A binder for this site has to satisfy greasy and polar groups at once. The target, a bacterial DUF1801 domain-containing protein, presents aromatic rings beside loop backbone and charged side chains, and covering the rings risks leaving the polar groups without partners.

Target sequence: MVSVDEYLAGTSAPNREALERIRRVIKQSLPDAIEQMSYGIPGFKYQGKYLCGYAAFKNHLSFFPASNAIAELHDELAGYKLSKGTIQFTLDNQIPEPLLVKLLAVRRSEIESKK

Starting minibinder, 71 residues: MEREYLLRVLRRLARRVLRVARRNGDDEDDIEVPINFLIEIKAYIQNGELEKARELLEDFMEQFENFLEED

In silico complex, binder last:
């Protein structure tokens, strides 16, 4: 099994830097989240539940918040290519830290409300 | 490549995701990412957007193939 560090080391330098930024934002935003690989995607769990993931692809990068987070913040995501559970972005149009924090907050609240 | 063939591929991939998830004890939240890829690919196929379906299927295979073992 590939670790998060091994996945990132295998990524091109520009893509790696973009994903490392997202990794740092998640760690700073939710220090209690547990970092892991899930189906080949680096990401985090919070309180035993899927929090988010991120990955590099051939022609783009992606952030995988929960689908409810995308739906709730849809208007703020107008500049990105979206699917139900995916925000596609590029090195020239990355997801800014405040928006990442908002996406994480929506999923965190969803996880906590199930308790 | 015909629409019917792509739909058969998607059904096989969905069964593989579910099989791995049962083995791992994963719930629906844990498999959200791979399942949402497949749902979106299916929608593209049903809408006749086969180029988009193929592009997204390539992304799916690139990311998940090594974690979805064949029977």
């Amino acid at each position: 099994m590939v670790s998060v560090d091994e996945y990132l080391a295998g990524t091109s330098a520009p893509n790696r830097e973009a994903l490392e930024r997202i990794r740092r934002v998640i760690k700073q935003s939710l220090p209690d989240a547990i970092e892991q690989m899930s189906y080949g995607i680096p990401g985090f769990k919070y309180q035993g539940k899927y929090l988010c993931g991120y990955a590099a692809f051939k022609n783009h990068l992606s952030f995988f918040p929960a689908s409810n987070a995308i739906a709730e913040l849809h208007d703020e995501l107008a500049g990105y290519k979206l699917s139900k559970g995916t925000i596609q972005f590029t090195l020239d149009n990355q997801i800014p830290e405040p928006l990442l924090v908002k996406l994480l907050a929506v999923r965190r609240s969803e996880i906590e409300s199930k308790k | 490549m015909e629409r019917e063939y792509l739909l058969r591929v998607l059904r096989r991939l969905a069964r593989r995701v579910l099989r791995v998830a049962r083995r791992n004890g994963d719930d629906e939240d844990d498999i959200e990412v791979p399942i949402n890829f497949l749902i979106e690919i299916k929608a593209y196929i049903q809408n006749g957007e086969l180029e988009k379906a193929r592009e997204l299927l390539e992304d799916f295979m690139e990311q998940f193939e090594n974690f979805l073992e064949e029977d």

The structures and binding effects described here are computed predictions, and none has been measured. A script picks the changes, applying each set to the binder that is the best design so far.

## Mutant 1: position 63

Problem: Binder Gln63, in helix 3, hydrogen-bonds to the backbone of target Gly40 and lies against target Ile41 and Phe57. What does p.Gln63Asp do?

Solution: Predicted affinity decreases, and no reliable binding pose emerges. Aspartate is shorter and lacks glutamine's amide donor, so it probably loses the bond while bringing charge to a greasy patch.

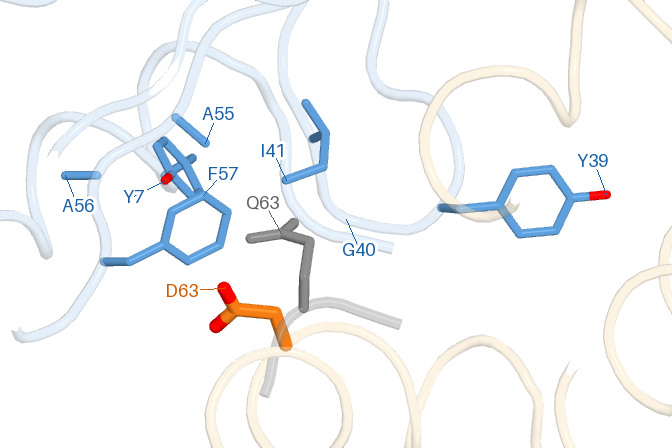
Position 63 with p.Gln63Asp near target Gly40, Ile41 and Phe57, with the old side chain gray, the new one orange and target residues blue. Each close-up shows one of several predicted models, with close polar atoms joined by dashes; the text counts only contacts that most of the models share.

## Mutant 2: position 30

Problem: Binder Asp30, in helix 2, forms a salt bridge with target Lys45. How does p.Asp30Lys fare?

Solution: It ranks worse, with its placement uncertain. Repulsion between the lysines is a plausible cause.

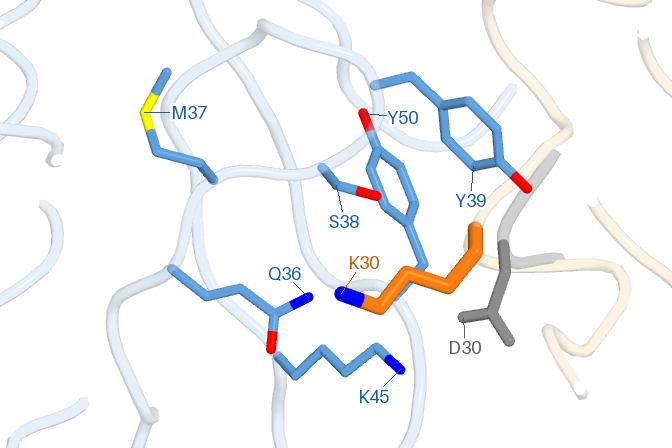
The p.Asp30Lys change near target Ser38, Lys45 and Tyr50.

## Mutant 3: position 29

Problem: Binder Asp29, in helix 2, pairs with the charge of target Arg107. What follows from p.Asp29Asn?

Solution: The ranking holds about level, and the change is not kept. Asn29 rests on target Lys49 and Tyr50 and hydrogen-bonds to the latter's backbone, perhaps offsetting the lost salt bridge.

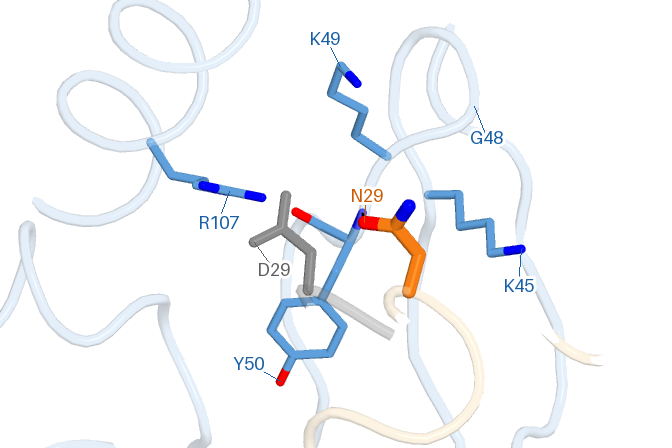
The p.Asp29Asn change near target Lys49, Tyr50 and Arg107.

## Mutant 4: positions 26, 37 and 59

Problem: The binder's loop residue Asp26 hydrogen-bonds to target Tyr39, its Phe37 touches target Phe57 and Phe64, and its Asp59 meets target Phe57. What about p.Asp26Thr/p.Phe37Tyr/p.Asp59His?

Solution: This mutant scores far below the start and finds no convincing pose. Any of the three changes could be responsible.

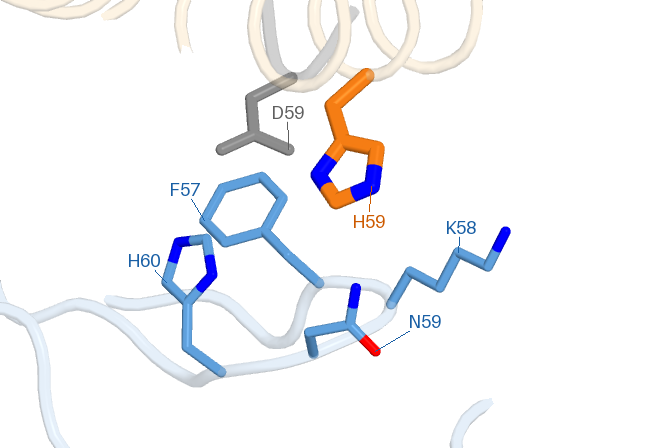
The p.Asp59His change near target Phe57 and Lys58.

## Mutant 5: position 67

Problem: Binder Phe67, in helix 3, covers target Tyr39 and Gly40. How does p.Phe67Gln compare?

Solution: Predicted affinity is essentially unchanged, so the start stays. Gln67 covers the same residues, suggesting that a ring is optional here.

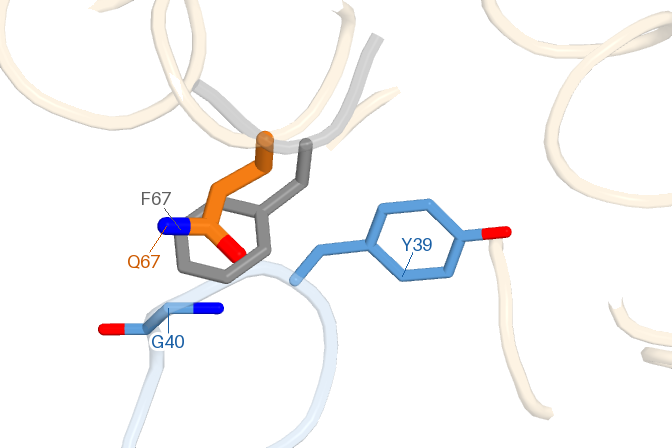
The p.Phe67Gln change beside target Tyr39 and Gly40.

## Mutant 6: positions 26 and 67

Problem: Binder Asp26 and Phe67 both contact target Tyr39. What is the effect of p.Asp26Arg/p.Phe67Met?

Solution: The pair ranks worse, without a dependable pose. Since position 67 tolerates glutamine, suspicion falls on the charge reversal at 26, though it is not isolated.

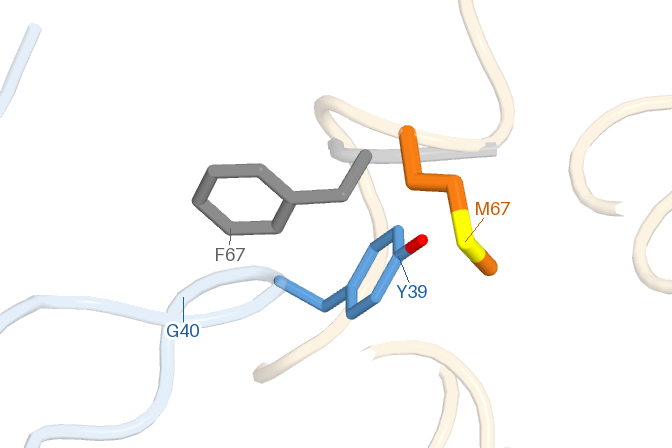
The p.Phe67Met change beside target Tyr39 and Gly40.

## Mutant 7: position 24

Problem: Binder Asn24, in helix 1, only grazes target Tyr39. Where does p.Asn24Met land?

Solution: It scores below the start, and its docking is uncertain. So faint a contact does not explain the drop.

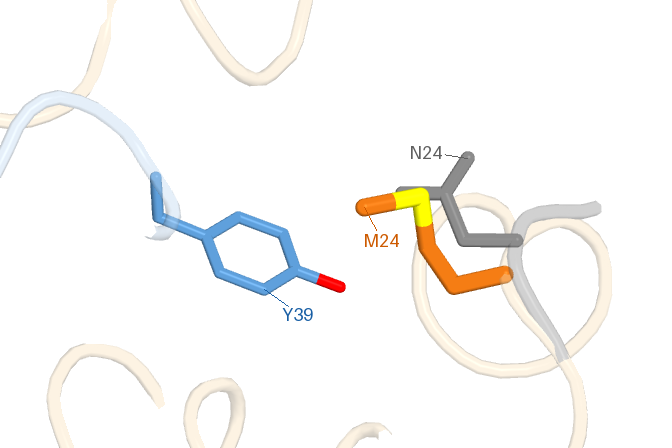
The p.Asn24Met change near target Tyr39.

## Mutant 8: positions 33, 56 and 67

Problem: Binder Val33, in helix 2, sits against target Ile41, Tyr50 and Phe64. Binder Leu56 has no consistent partner, and Phe67 covers target Tyr39 and Gly40. What does p.Val33Ile/p.Leu56Glu/p.Phe67Tyr bring?

Solution: Predicted affinity increases, and all three changes carry forward. Ile33 and Tyr67 keep their predecessors' partners, while Glu56 just brushes target Gln88. Isoleucine may fill the hydrophobic patch more fully, but the credit cannot be divided.

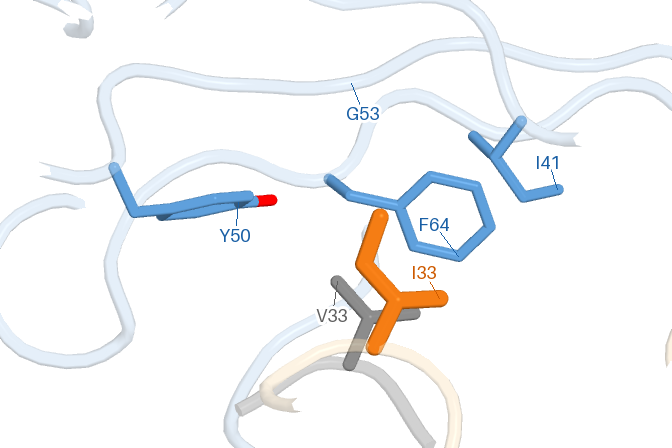
The p.Val33Ile change among target Ile41, Tyr50 and Phe64.

## Mutant 9: position 26

Problem: Binder Asp26 leans on target Tyr39 and hydrogen-bonds to it. What happens with p.Asp26Ala?

Solution: It ranks far worse than the best design so far, with no trustworthy pose. Alanine's side chain cannot accept a hydrogen bond, and this single change suggests that Asp26 anchors the tyrosine or shapes its own loop.

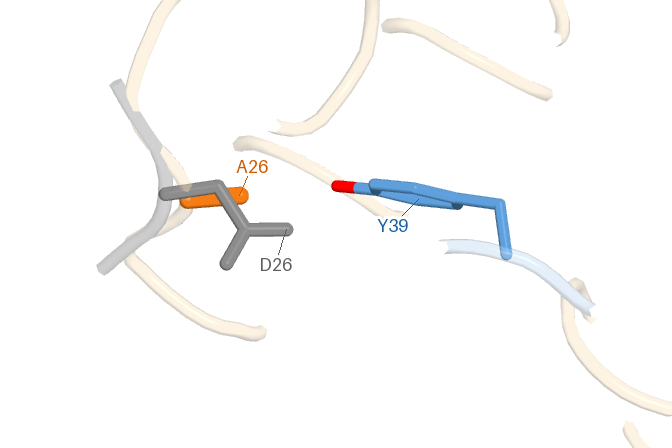
The p.Asp26Ala change beside target Tyr39.

## Mutant 10: position 63

Problem: Binder Gln63 now bonds to the backbone of target Tyr39 as well as Gly40. How does p.Gln63Asp fare in this setting?

Solution: Predicted affinity decreases sharply, and the pose is unresolved. The backbone probably needs glutamine's reach and amide.

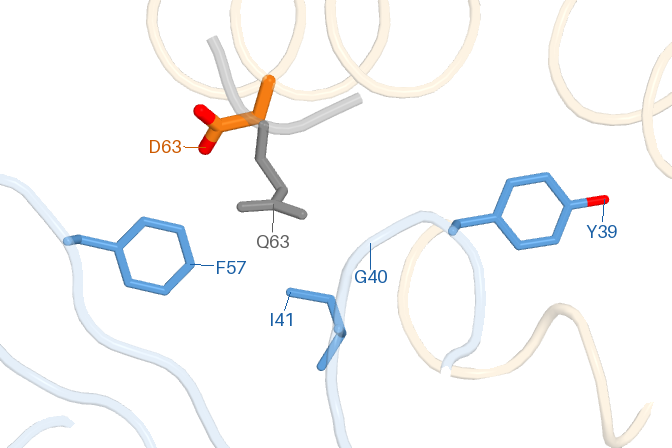
The p.Gln63Asp change near target Tyr39, Gly40 and Phe57.

## Mutant 11: positions 30 and 36

Problem: Binder Asp30 pairs with target Lys45 and bonds through its backbone to target Ser38. Binder Asn36, also in helix 2, hardly reaches target Gly85. What comes of p.Asp30Phe/p.Asn36Asp?

Solution: The mutant scores above the best design so far and replaces it. Phe30 settles against target Ser38, Tyr39 and Tyr50. Asp36 hydrogen-bonds to the target's Thr86 side chain and the backbone of Gly85 and Thr86. Rings pack well together and carboxylates suit backbone NH groups, so either change may help. The salt bridge appears dispensable here.

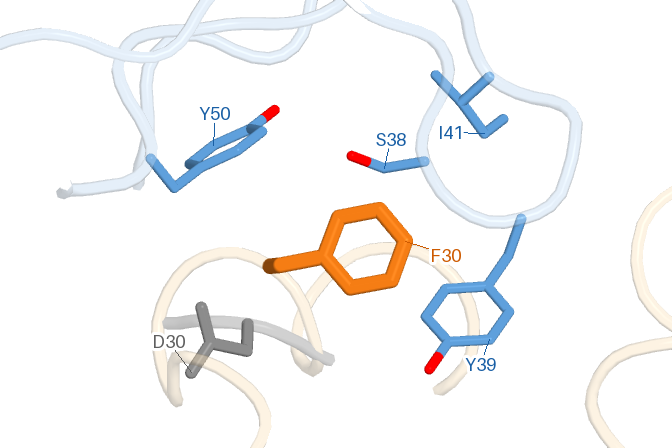
The p.Asp30Phe change among target Ser38, Tyr39 and Tyr50.

## Mutant 12: position 29

Problem: Binder Asp29 touches target Ala66 and bridges to target Arg107, close to the like charge of target Glu110. What does p.Asp29Pro do?

Solution: It ranks far worse. Pro29 contacts target Tyr50 and Ala66, but the salt bridge goes, as do hydrogen bonds from binder Asp27 and Glu32 to the target backbone. Neutral asparagine was tolerated earlier, so proline's rigidity may matter more than the missing charge.

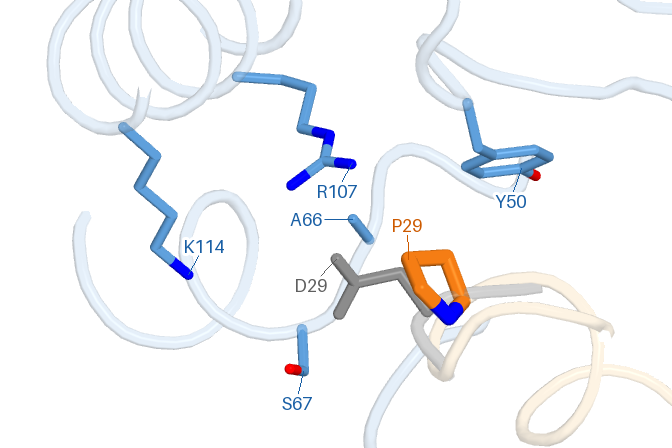
The p.Asp29Pro change near target Tyr50, Ala66 and Arg107.

## Mutant 13: positions 40, 58 and 64

Problem: Binder Glu40 engages target Lys81 and Gln88, binder Glu58 pairs with target Lys58, and binder Phe64 touches target Ile41. How does p.Glu40Ala/p.Glu58Phe/p.Phe64Ile compare?

Solution: Predicted affinity decreases steeply, leaving no credible pose. Losing acids that face lysines could explain it, as could losing the ring.

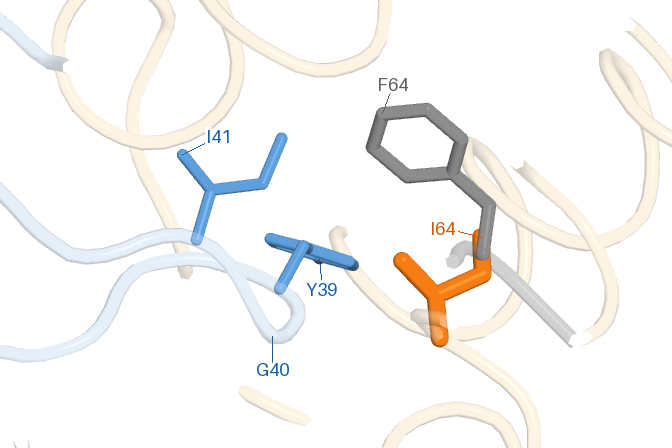
The p.Phe64Ile change near target Tyr39, Gly40 and Ile41.

## Mutant 14: position 63

Problem: With Phe30 and Asp36 in the binder, its Gln63 still bonds to target Gly40. What is the result of p.Gln63Asp?

Solution: It scores far below the best design so far and cannot be placed reliably. The added contacts apparently do not compensate for the lost amide.

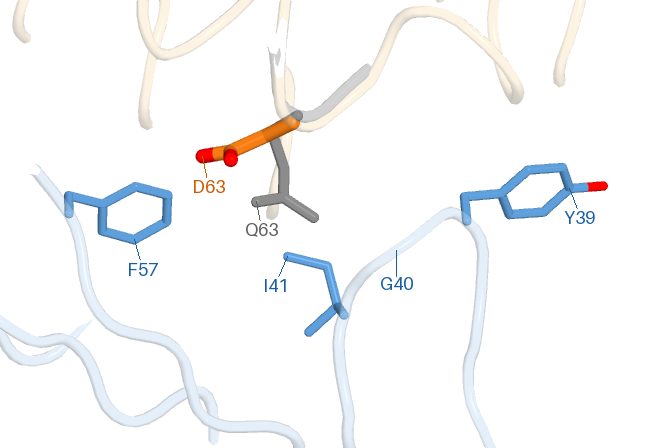
The p.Gln63Asp change near target Gly40, Ile41 and Phe57.

## Mutant 15: position 59

Problem: Binder Asp59, in helix 3, rests on target Phe57 and hydrogen-bonds to the backbone of target Lys58. What does p.Asp59Glu bring?

Solution: It ranks better and is kept. Glu59 retains both interactions and also lies along target Lys58, although binder Glu55 and Phe64 lose contacts. The extra methylene probably improves reach, and glutamate generally suits helices better.

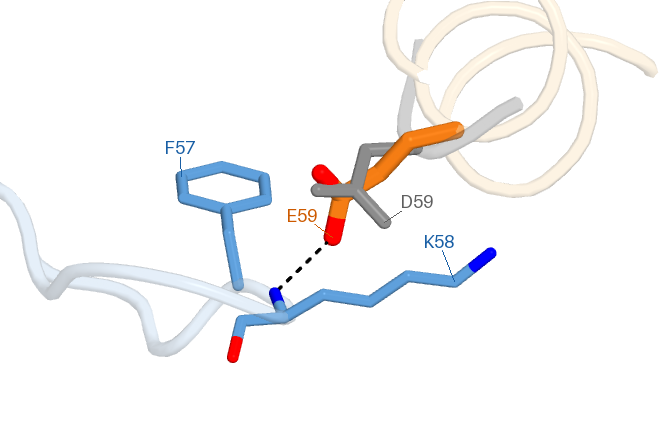
The p.Asp59Glu change beside target Phe57 and Lys58.

## Mutant 16: position 29

Problem: Binder Asp29 still meets target Ala66 and Arg107, near target Glu110. What follows from p.Asp29Glu?

Solution: Predicted affinity increases, giving a new best design so far. Glu29 keeps those contacts, touches target Tyr50 and adds a salt bridge to target Lys114. Its length seems to reach enough positive charge to outweigh the nearby Glu110.

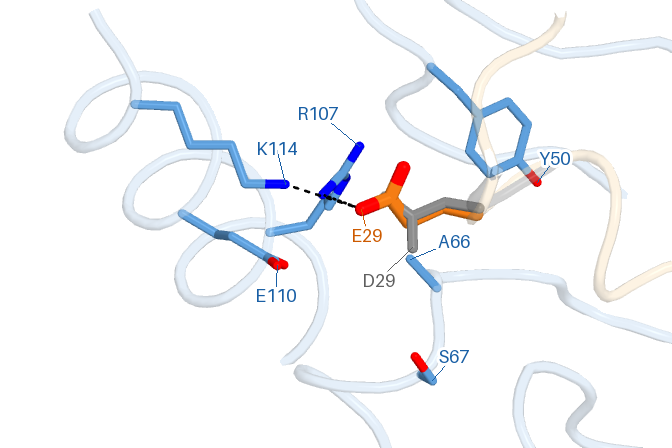
The p.Asp29Glu change near target Arg107, Glu110 and Lys114.

## Mutant 17: positions 34 and 63

Problem: Binder Pro34, in helix 2, has no lasting target contact, while binder Gln63 bonds to the backbone of target Tyr39 and Gly40. How does p.Pro34Leu/p.Gln63Asp fare?

Solution: It ranks far worse, with no settled pose. Given its earlier results, Asp63 is the likely cause; the leucine's effect is unknown.

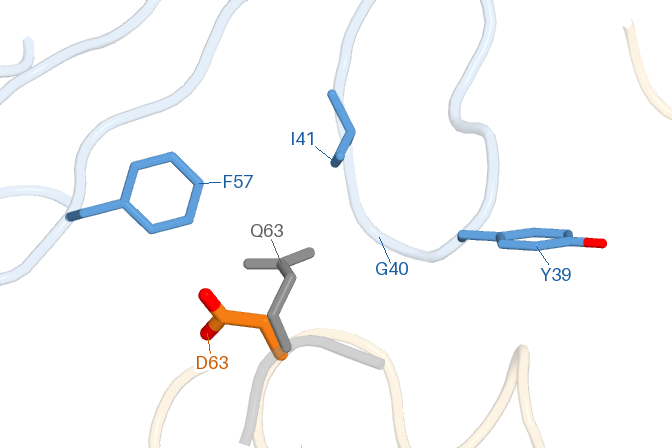
The p.Gln63Asp change near target Tyr39, Gly40, Ile41 and Phe57.

## What the target wants

Mutant 16 is the best overall, ranking far better than the start with a confidently predicted interface. It carries p.Asp29Glu/p.Asp30Phe/p.Val33Ile/p.Asn36Asp/p.Leu56Glu/p.Asp59Glu/p.Phe67Tyr.

Final sequence: MEREYLLRVLRRLARRVLRVARRNGDDEEFIEIPIDFLIEIKAYIQNGELEKAREELEEFMEQFENYLEED

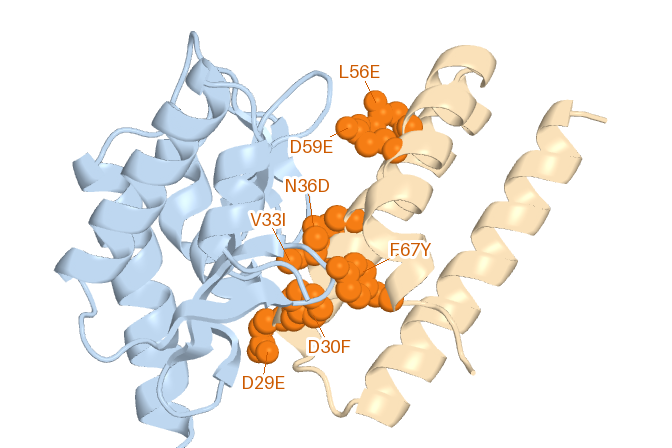
The final complex, with the target pale blue, the binder pale orange and side chains that differ from the start as orange spheres.

The predictions favor a hydrophobic center, with binder Phe30, Ile33, Phe37 and Phe64 covering the patch formed by target Tyr39, Ile41, Tyr50, Phe57 and Phe64. None of these binder residues was tested alone, and position 67 appears more forgiving.

The clearest modelled needs are polar: binder Asp26 at target Tyr39, and binder Gln63 at the backbone of target Tyr39 and Gly40. Around the center, long acids do well, with binder Glu29 reaching target Arg107 and Lys114, and binder Glu59 lying along target Lys58. Binder Asp36 at target Gly85 and Thr86, and Glu40 at target Lys81, also look useful, on less direct evidence.

The predictions disfavor methionine at binder position 24, alanine at 26, proline at 29, lysine at 30 and, most consistently, aspartate at 63.